Researcher: The site on this HTH crp-type domain-containing protein from a Bacteroidota bacterium mixes aromatic and aliphatic side chains with polar and charged ones. How does a helical minibinder cover the greasy parts while satisfying the rest?

The target is MFGFNIIKRYCDQNTDLLGTLHTILYNQINGRMATTLLYIDSFKQDYPEIFQLLSRKDIANFAGTSTESAVKLLKTVEKDGLIQLIEKNISIINYEALTEISKRG

The starting binder is GIEEDEALEAALQQRMRELLAEEGVVAKRLVDASKRGAPDEEIEGVKEEFRVTHLKAAAVQQQIYAVQERLRRARQ

Computed backbone of the complex, before any changes:
């Protein structure tokens, strides 16, 4: 019993470390994008057209990445159900998840 | 220590409120210039100001996350 529990604890720790490393590397890029989306979204109450005034190039510049990377990230985040892309408009669906991603970037 | 980090967080939160207010002024200028049909050069200048203000706010937000994590660890 004791030996099995020690081995299980080591395996769980290593899995957690690898997951953390993958999340850190992935979220360096996604974190900046999430931050950008949340800050621009905060102006939608006063300026509902704000996202329509910003091109994908503008959003990429705000997030400090290339236009190609920004488009790919936006599509990934939409596929994961965190945002919705309608023409030039961007709607945040899951604020809590997007906020958690922003804390890691 | 904890007292120093609590004071730092309070200062960073105040700085964040100031930056968000500044960013809001620039956001309003972007919307107003766009409604007016301002020349592209003017629109791009306002977008650059918006970008700069955003980057300042983003940097302060990361500092807030860092001090909050230090406080969380110290209080465990």
């Amino acid at each position: 019993m004791f030996g099995f529990n020690i081995i299980k604890r080591y395996c769980d720790q290593n899995t957690d470390l690898l997951g953390t490393l993958h999340t850190i590397l992935y979220n360096q890029i996604n974190g900046r994008m999430a931050t950008t989306l949340l800050y621009i979204d905060s102006f939608k109450q006063d300026y509902p057209e704000i996202f329509q005034l910003l091109s994908r190039k503008d959003i990429a510049n705000f997030a400090g990445t290339s236009t190609e990377s920004a488009v790919k990230l936006l599509k990934t985040v939409e596929k994961d159900g965190l945002i919705q892309l309608i023409e030039k408009n961007i709607s945040i669906i899951n604020y809590e998840a997007l906020t958690e991603i922003s804390k890691r970037g | 220590g904890i007292e120093e980090d609590e004071a730092l967080e309070a200062a960073l939160q105040q700085r964040m409120r100031e930056l968000l207010a500044e960013e809001g002024v620039v956001a309003k200028r972007l919307v107003d210039a766009s409604k007016r049909g301002a020349p592209d050069e003017e629109i791009e200048g306002v977008k650059e100001e918006f970008r700069v203000t955003h980057l300042k706010a983003a940097a302060v937000q990361q500092q807030i996350y860092a001090v909050q994590e230090r406080l969380r660890r110290a209080r465990q």

Modeller: Every structure and effect here comes from computation, not experiment. Numbered along each chain, the binder's first helix lies against target Y39, F43, Y47 and L53, and its second reaches from target D58 past F62 to K103. Each step mutates the baseline, the best design so far.

Researcher: What do L30->Q and Q61->L do? L30 touches target L53, and Q61 hydrogen-bonds to target Y39.

Modeller: The modelled interface deteriorates sharply. The binder shifts pose, with Q30 making no steady contact and L61 meeting target F43. Losing both a nonpolar contact and a hydrogen bond may unseat it.

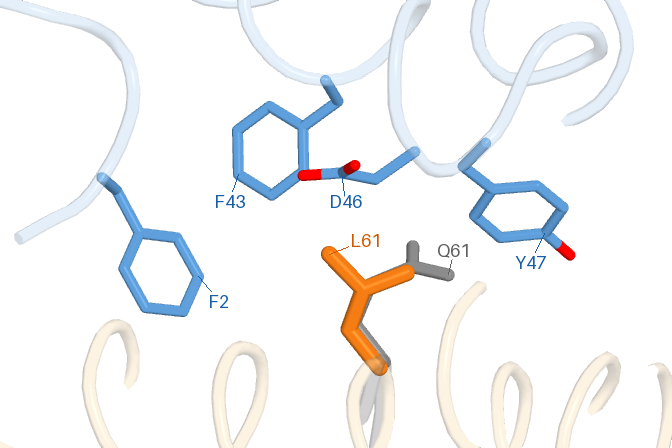
Q61->L near target F43 and Y47, with the old side chain gray, the new one orange and target residues blue. In every panel, a dashed line is a polar contact in that particular model; a bond that most other predictions lack is treated as absent in the text.

Researcher: And L20->Y with E44->Y? L20 rests on target Y39, and E44 sits near the like charge of target D58.

Modeller: Predicted binding is about the same. Y20 keeps that contact and Y44 has no steady partner. Any relief of repulsion may be offset by Q61 losing target Y39.

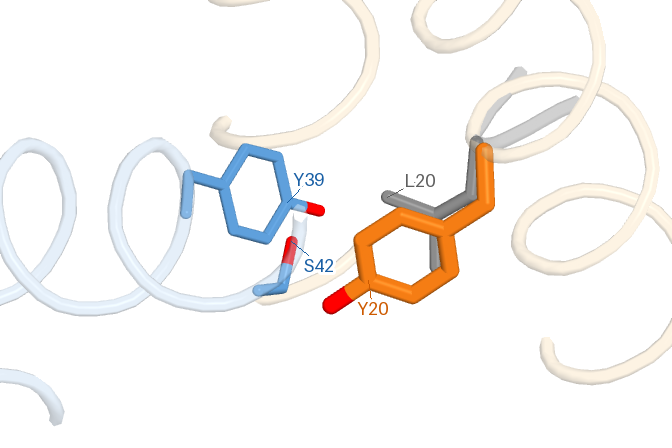
L20->Y beside target Y39 and S42.

Researcher: Take E44->P, H54->R and Y65->H. H54 hydrogen-bonds to target T36 amid T35, Y39 and F62, while Y65 engages target S102 and K103.

Modeller: The trio is predicted to bind far worse, with no reliable placement. Proline could disturb the second helix, or arginine could crowd its site.

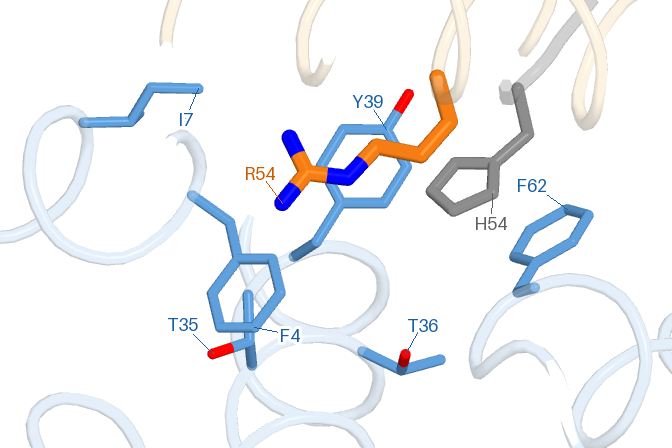
H54->R among target T35, T36, Y39 and F62.

Researcher: What about R51->I and A58->R? R51 lies on target N61 and F62, and A58 grazes target T35 and Y39.

Modeller: They are predicted to destabilize the complex. I51 keeps both partners, but R58 approaches target R32, so repulsion is plausible. Binder M16 and Q61 also lose target Y39.

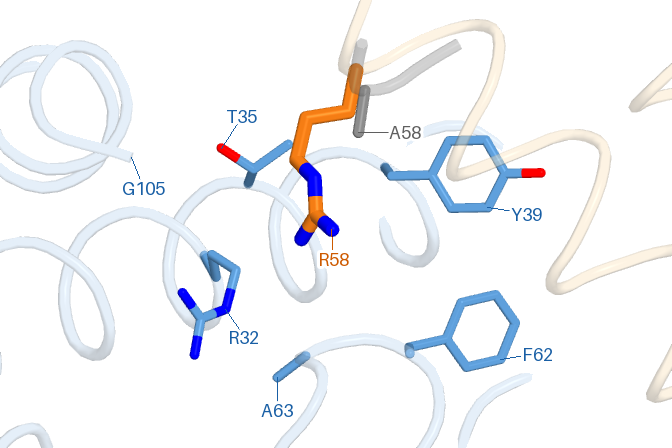
A58->R near target R32 and T35.

Researcher: Suppose K28->L, K35->T and H54->N. K28 leans on target Y47, K35 brushes target E49, and H54 is bonded to target T36.

Modeller: The modelled interface deteriorates greatly. L28 holds its contact, T35 in the binder has none, and N54 retains only target Y39. Asparagine may be too small to fill the histidine's place.

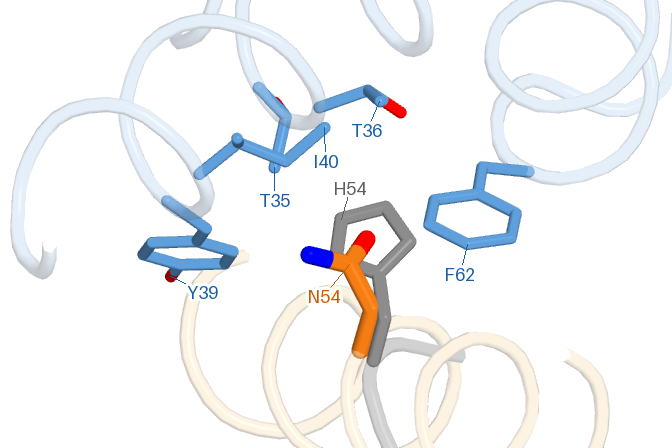
H54->N among target T35, T36, Y39 and F62.

Researcher: How about K28->I, F50->L and Y65->E? F50 nestles against target F43, L54 and F62, between K28 on target Y47 and Y65 on target K103.

Modeller: Predicted binding is much worse, and no pose is trustworthy. Removing two aromatic rings could cost considerable packing, though neither is isolated.

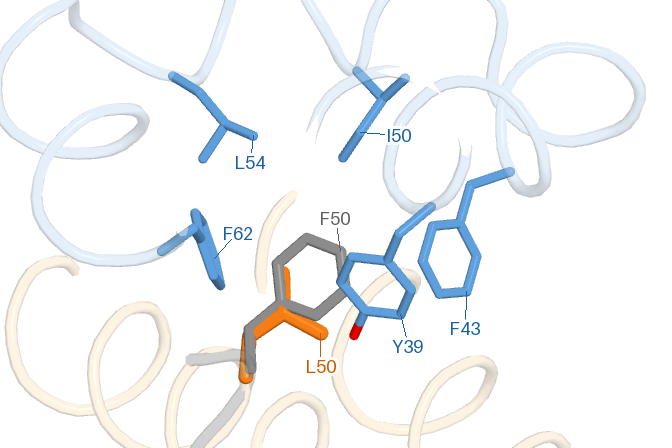
F50->L among target F43, L54 and F62.

Researcher: Then V31->N and A58->T? V31 touches target Y47 and L53, and A58 only skims the target.

Modeller: The modelled interface holds roughly level. N31 keeps only target Y47, while T58 settles on target T35, perhaps trading one small contact for another.

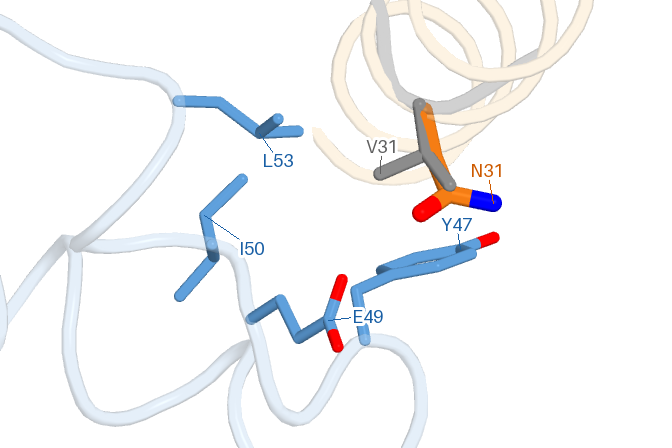
V31->N near target Y47 and L53.

Researcher: Consider L20->H, R51->E and L55->F. L20 meets target Y39, R51 covers target N61 and F62, and L55 hardly reaches the latter.

Modeller: Little changes in predicted binding. H20 hydrogen-bonds to target S42 and F55 packs against target F62, but Q61 loses its bond. E51 keeps both partners, suggesting that positive charge is dispensable there.

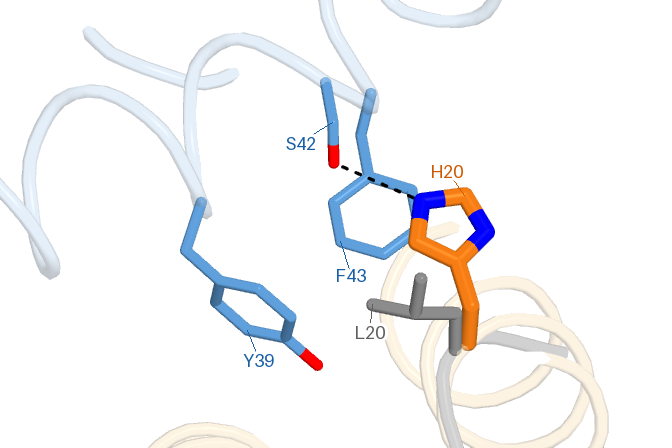
L20->H beside target Y39, S42 and F43.

Researcher: What of R51->M and A58->Y, replacing the arginine on target N61 and F62 and the alanine near target T35?

Modeller: Predicted stability is essentially unchanged. M51 preserves the packing and Y58 reaches target R32 and T35, while Q62 loses its bond to target S102. Bulk alone seems tolerable at binder position 58.

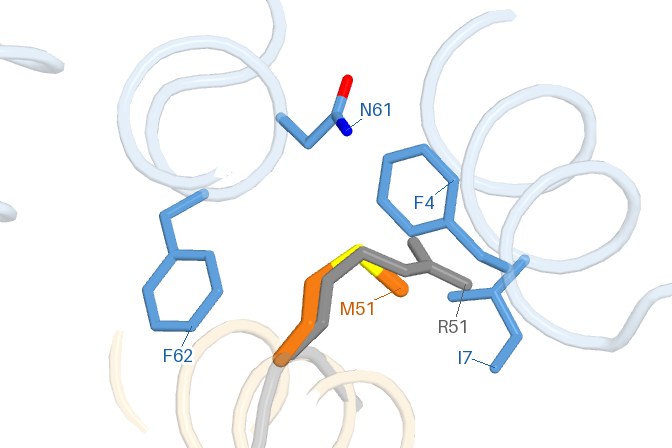
R51->M near target N61 and F62.

Researcher: And E4->M with E23->N? E4 has no steady partner, and E23 lies on target F43.

Modeller: The modelled interface improves, and both mutations enter the baseline. N23 hydrogen-bonds to target Y39 as Q61 lets go of it, and H54 gains a bond to the backbone of target F62. M4 stays clear of the target, so a neutral residue beside the aromatic rings is the likelier cause.

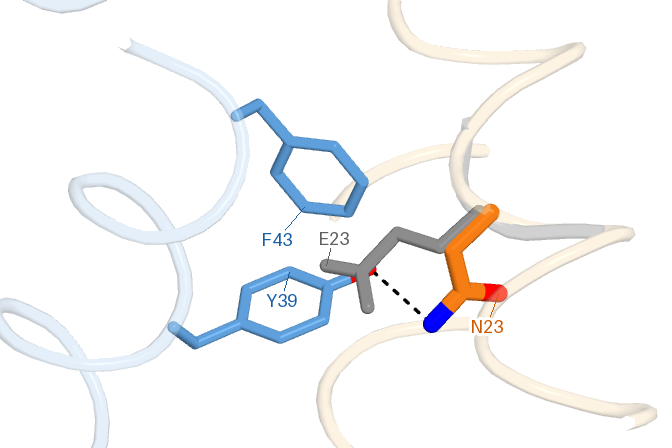
E23->N beside target Y39 and F43.

Researcher: What follows from L8->R, K35->D and F50->H? L8 is off the interface, K35 skims target E49, and F50 touches target Y39, F43 and F62.

Modeller: They are predicted to destabilize the complex severely, leaving its geometry uncertain. A polar histidine may suit that greasy hollow poorly, and aspartate could repel target E49.

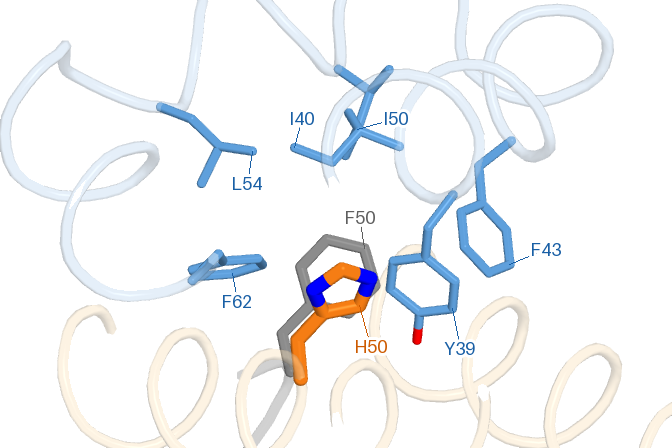
F50->H among target Y39, F43 and F62.

Researcher: Take K35->Q and A58->I, whose original side chains just reach target E49 and T35, respectively.

Modeller: This design is predicted to bind far worse. Q35 hydrogen-bonds to target E49 and I58 packs on target T35, while H54 loses its new bond and Q62 leaves target G105. These modest changes do not explain so large a drop.

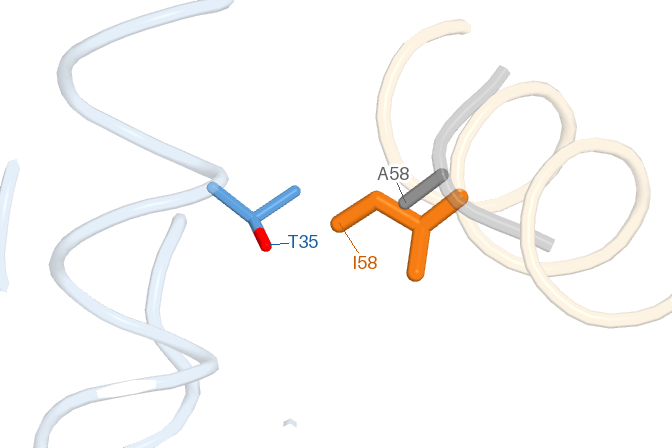
A58->I beside target T35.

Researcher: How do F50->I, A58->N and Y65->W fare? F50 sits among the target's aromatics, A58 near target T35, and Y65 on target K103.

Modeller: The modelled interface deteriorates. N58 meets target T35 and W65 covers target S102 and K103, but Q62 loses its contacts and I50 keeps only target F62. Isoleucine probably cannot span the hollow as phenylalanine does.

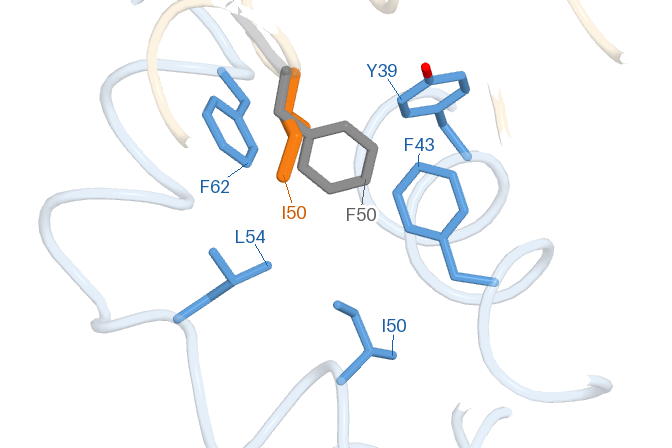
F50->I among target Y39, F43 and F62.

Researcher: What about N23->G, P39->S and D40->E? N23 bonds to target Y39 and touches target F43, while the other two lack steady contacts.

Modeller: They are predicted to stabilize the complex greatly, and all three join the baseline. G23 scarcely touches the rings and H54 sheds some contacts, but F50 gains target I50 and L54, and V31 gains target E49. Removing the side chain may let the binder seat more snugly. S39 and E40 remain off the target, though they could adjust the turn between the helices.

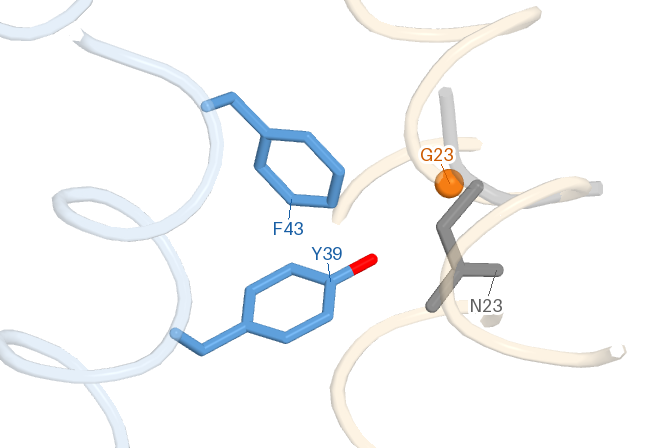
N23->G beside target Y39 and F43.

Researcher: Suppose K28->R, K35->R and L55->E. K28 rests on target Y47, and the others lightly touch target E49 and F62, respectively.

Modeller: Predicted binding hardly moves. R28 keeps its partner, E55 has none, and R35 forms a salt bridge with target E49. Competition from water may limit that bridge's value.

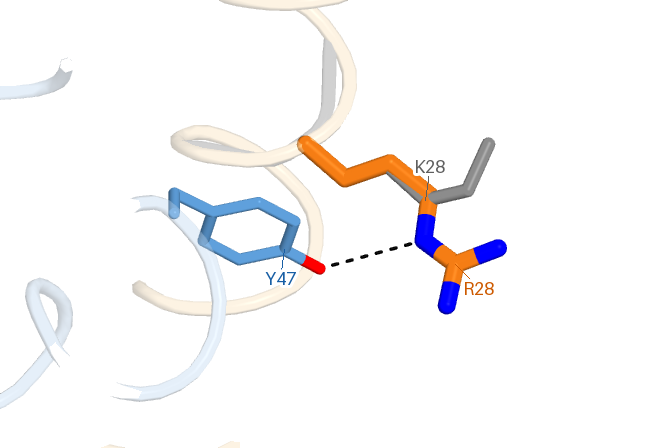
K28->R beside target Y47.

Researcher: And K47->R, R51->S and Q62->Y? K47 forms a salt bridge with target D58, R51 covers target N61 and F62, and Q62 bonds to the backbone of target S102.

Modeller: The variant is predicted to bind worse. R47 keeps the bridge, but S51 loses target N61, Y62 bonds to target T35 instead, and H54 loses a backbone bond to target Y39. Serine may be too short to supply the packing.

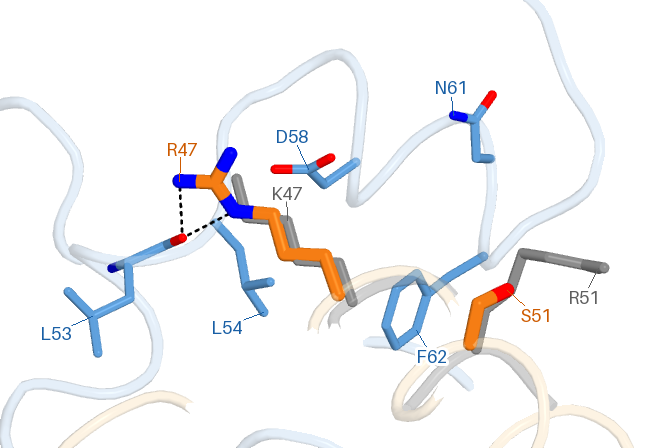
K47->R and R51->S near target D58, N61 and F62.

Researcher: What of K28->Q, H54->L and Q62->R? K28 touches target Y47, H54 bonds to target T36 and Y39, and Q62 to target S102.

Modeller: The modelled interface is about as good as before. Q28 hydrogen-bonds to target Y47, R62 only grazes target G105, and the binder's L54 packs against target T36, Y39 and F62. A good fit there may replace the histidine's hydrogen bonds.

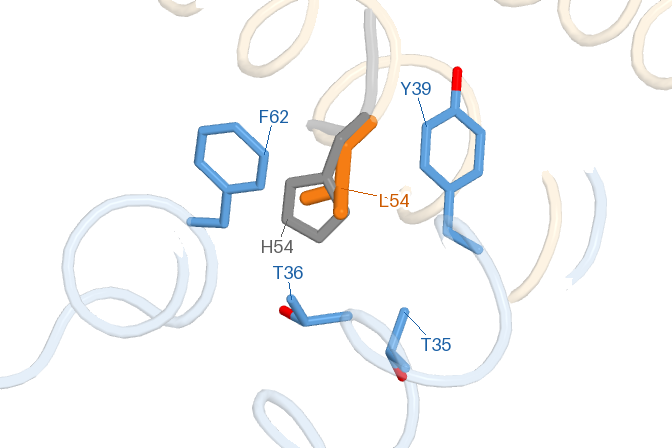
H54->L among target T36, Y39 and F62.

Researcher: Consider G23->W and K47->N. G23 lies just off target Y39 and F43, and K47 pairs with target D58.

Modeller: Predicted binding falls steeply, with no dependable pose. Tryptophan may crowd the rings, and asparagine cannot keep the salt bridge. Either could be responsible.

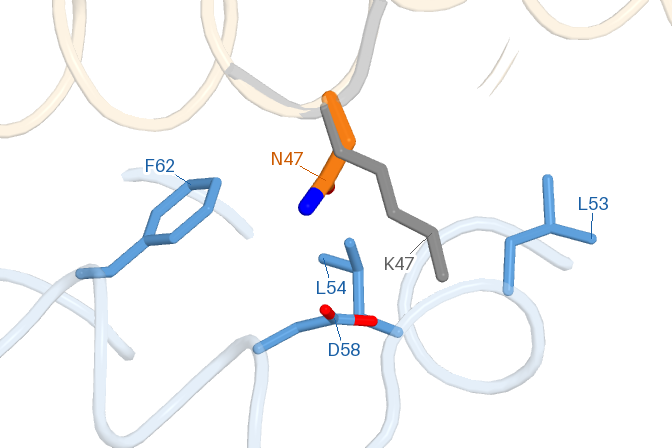
K47->N near target L54 and D58.

Researcher: How about H54->L with Y65->F? H54 bonds to target T36 and Y39, and Y65 bonds to target S102 and touches K103.

Modeller: Predicted stability stays much the same. Leucine again fills the site and F65 packs on target T99 and K103, although F50 loses target I50 and L54. The tyrosine's hydroxyl appears expendable.

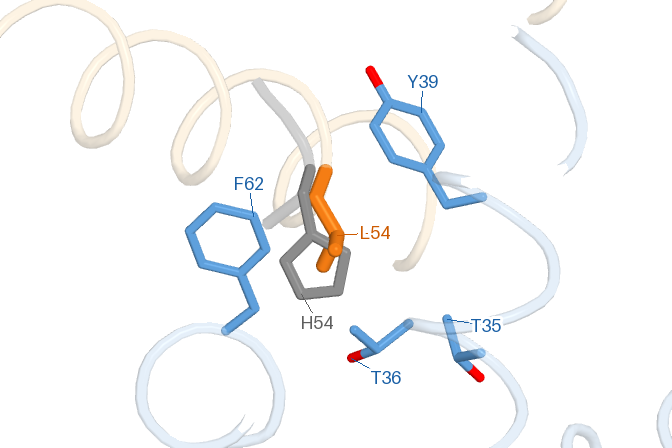
H54->L against target T36, Y39 and F62.

Researcher: Which design comes out best overall?

Modeller: The one carrying E4->M, E23->G, P39->S and D40->E. It has a confidently modelled interface and is predicted to bind far better than the start.

Its sequence is GIEMDEALEAALQQRMRELLAEGGVVAKRLVDASKRGASEEEIEGVKEEFRVTHLKAAAVQQQIYAVQERLRRARQ

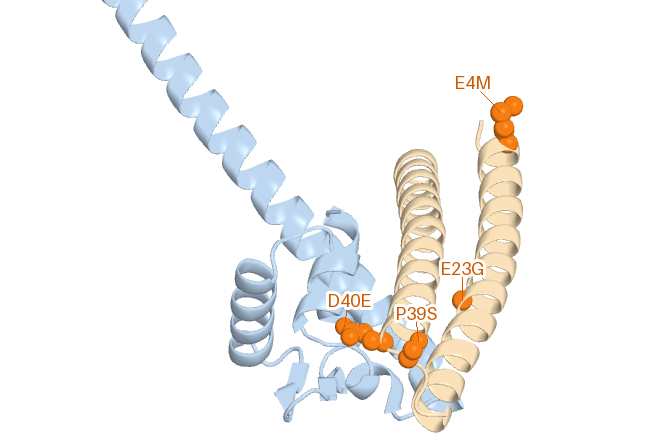
The final complex, with the target pale blue, the binder pale orange and side chains that differ from the start as orange spheres.

Researcher: So what does this target want from a binder?

Modeller: The predictions favor phenylalanine at binder position 50, amid target Y39, F43, I50, L54 and F62, with histidine or leucine at 54 and glycine at 23. The best design also keeps L30 on target L53, a positive residue at 47 facing target D58, a long side chain at 51 over target N61 and F62, and an aromatic ring at 65 against target K103.

Since the mutations come in groups, the cautions are inferences. The predictions disfavor replacing F50, putting bulk at binder position 23, using arginine or asparagine at 54, and placing positive charge at 58 near target R32. Binder position 35 seems safest as lysine or arginine, facing target E49.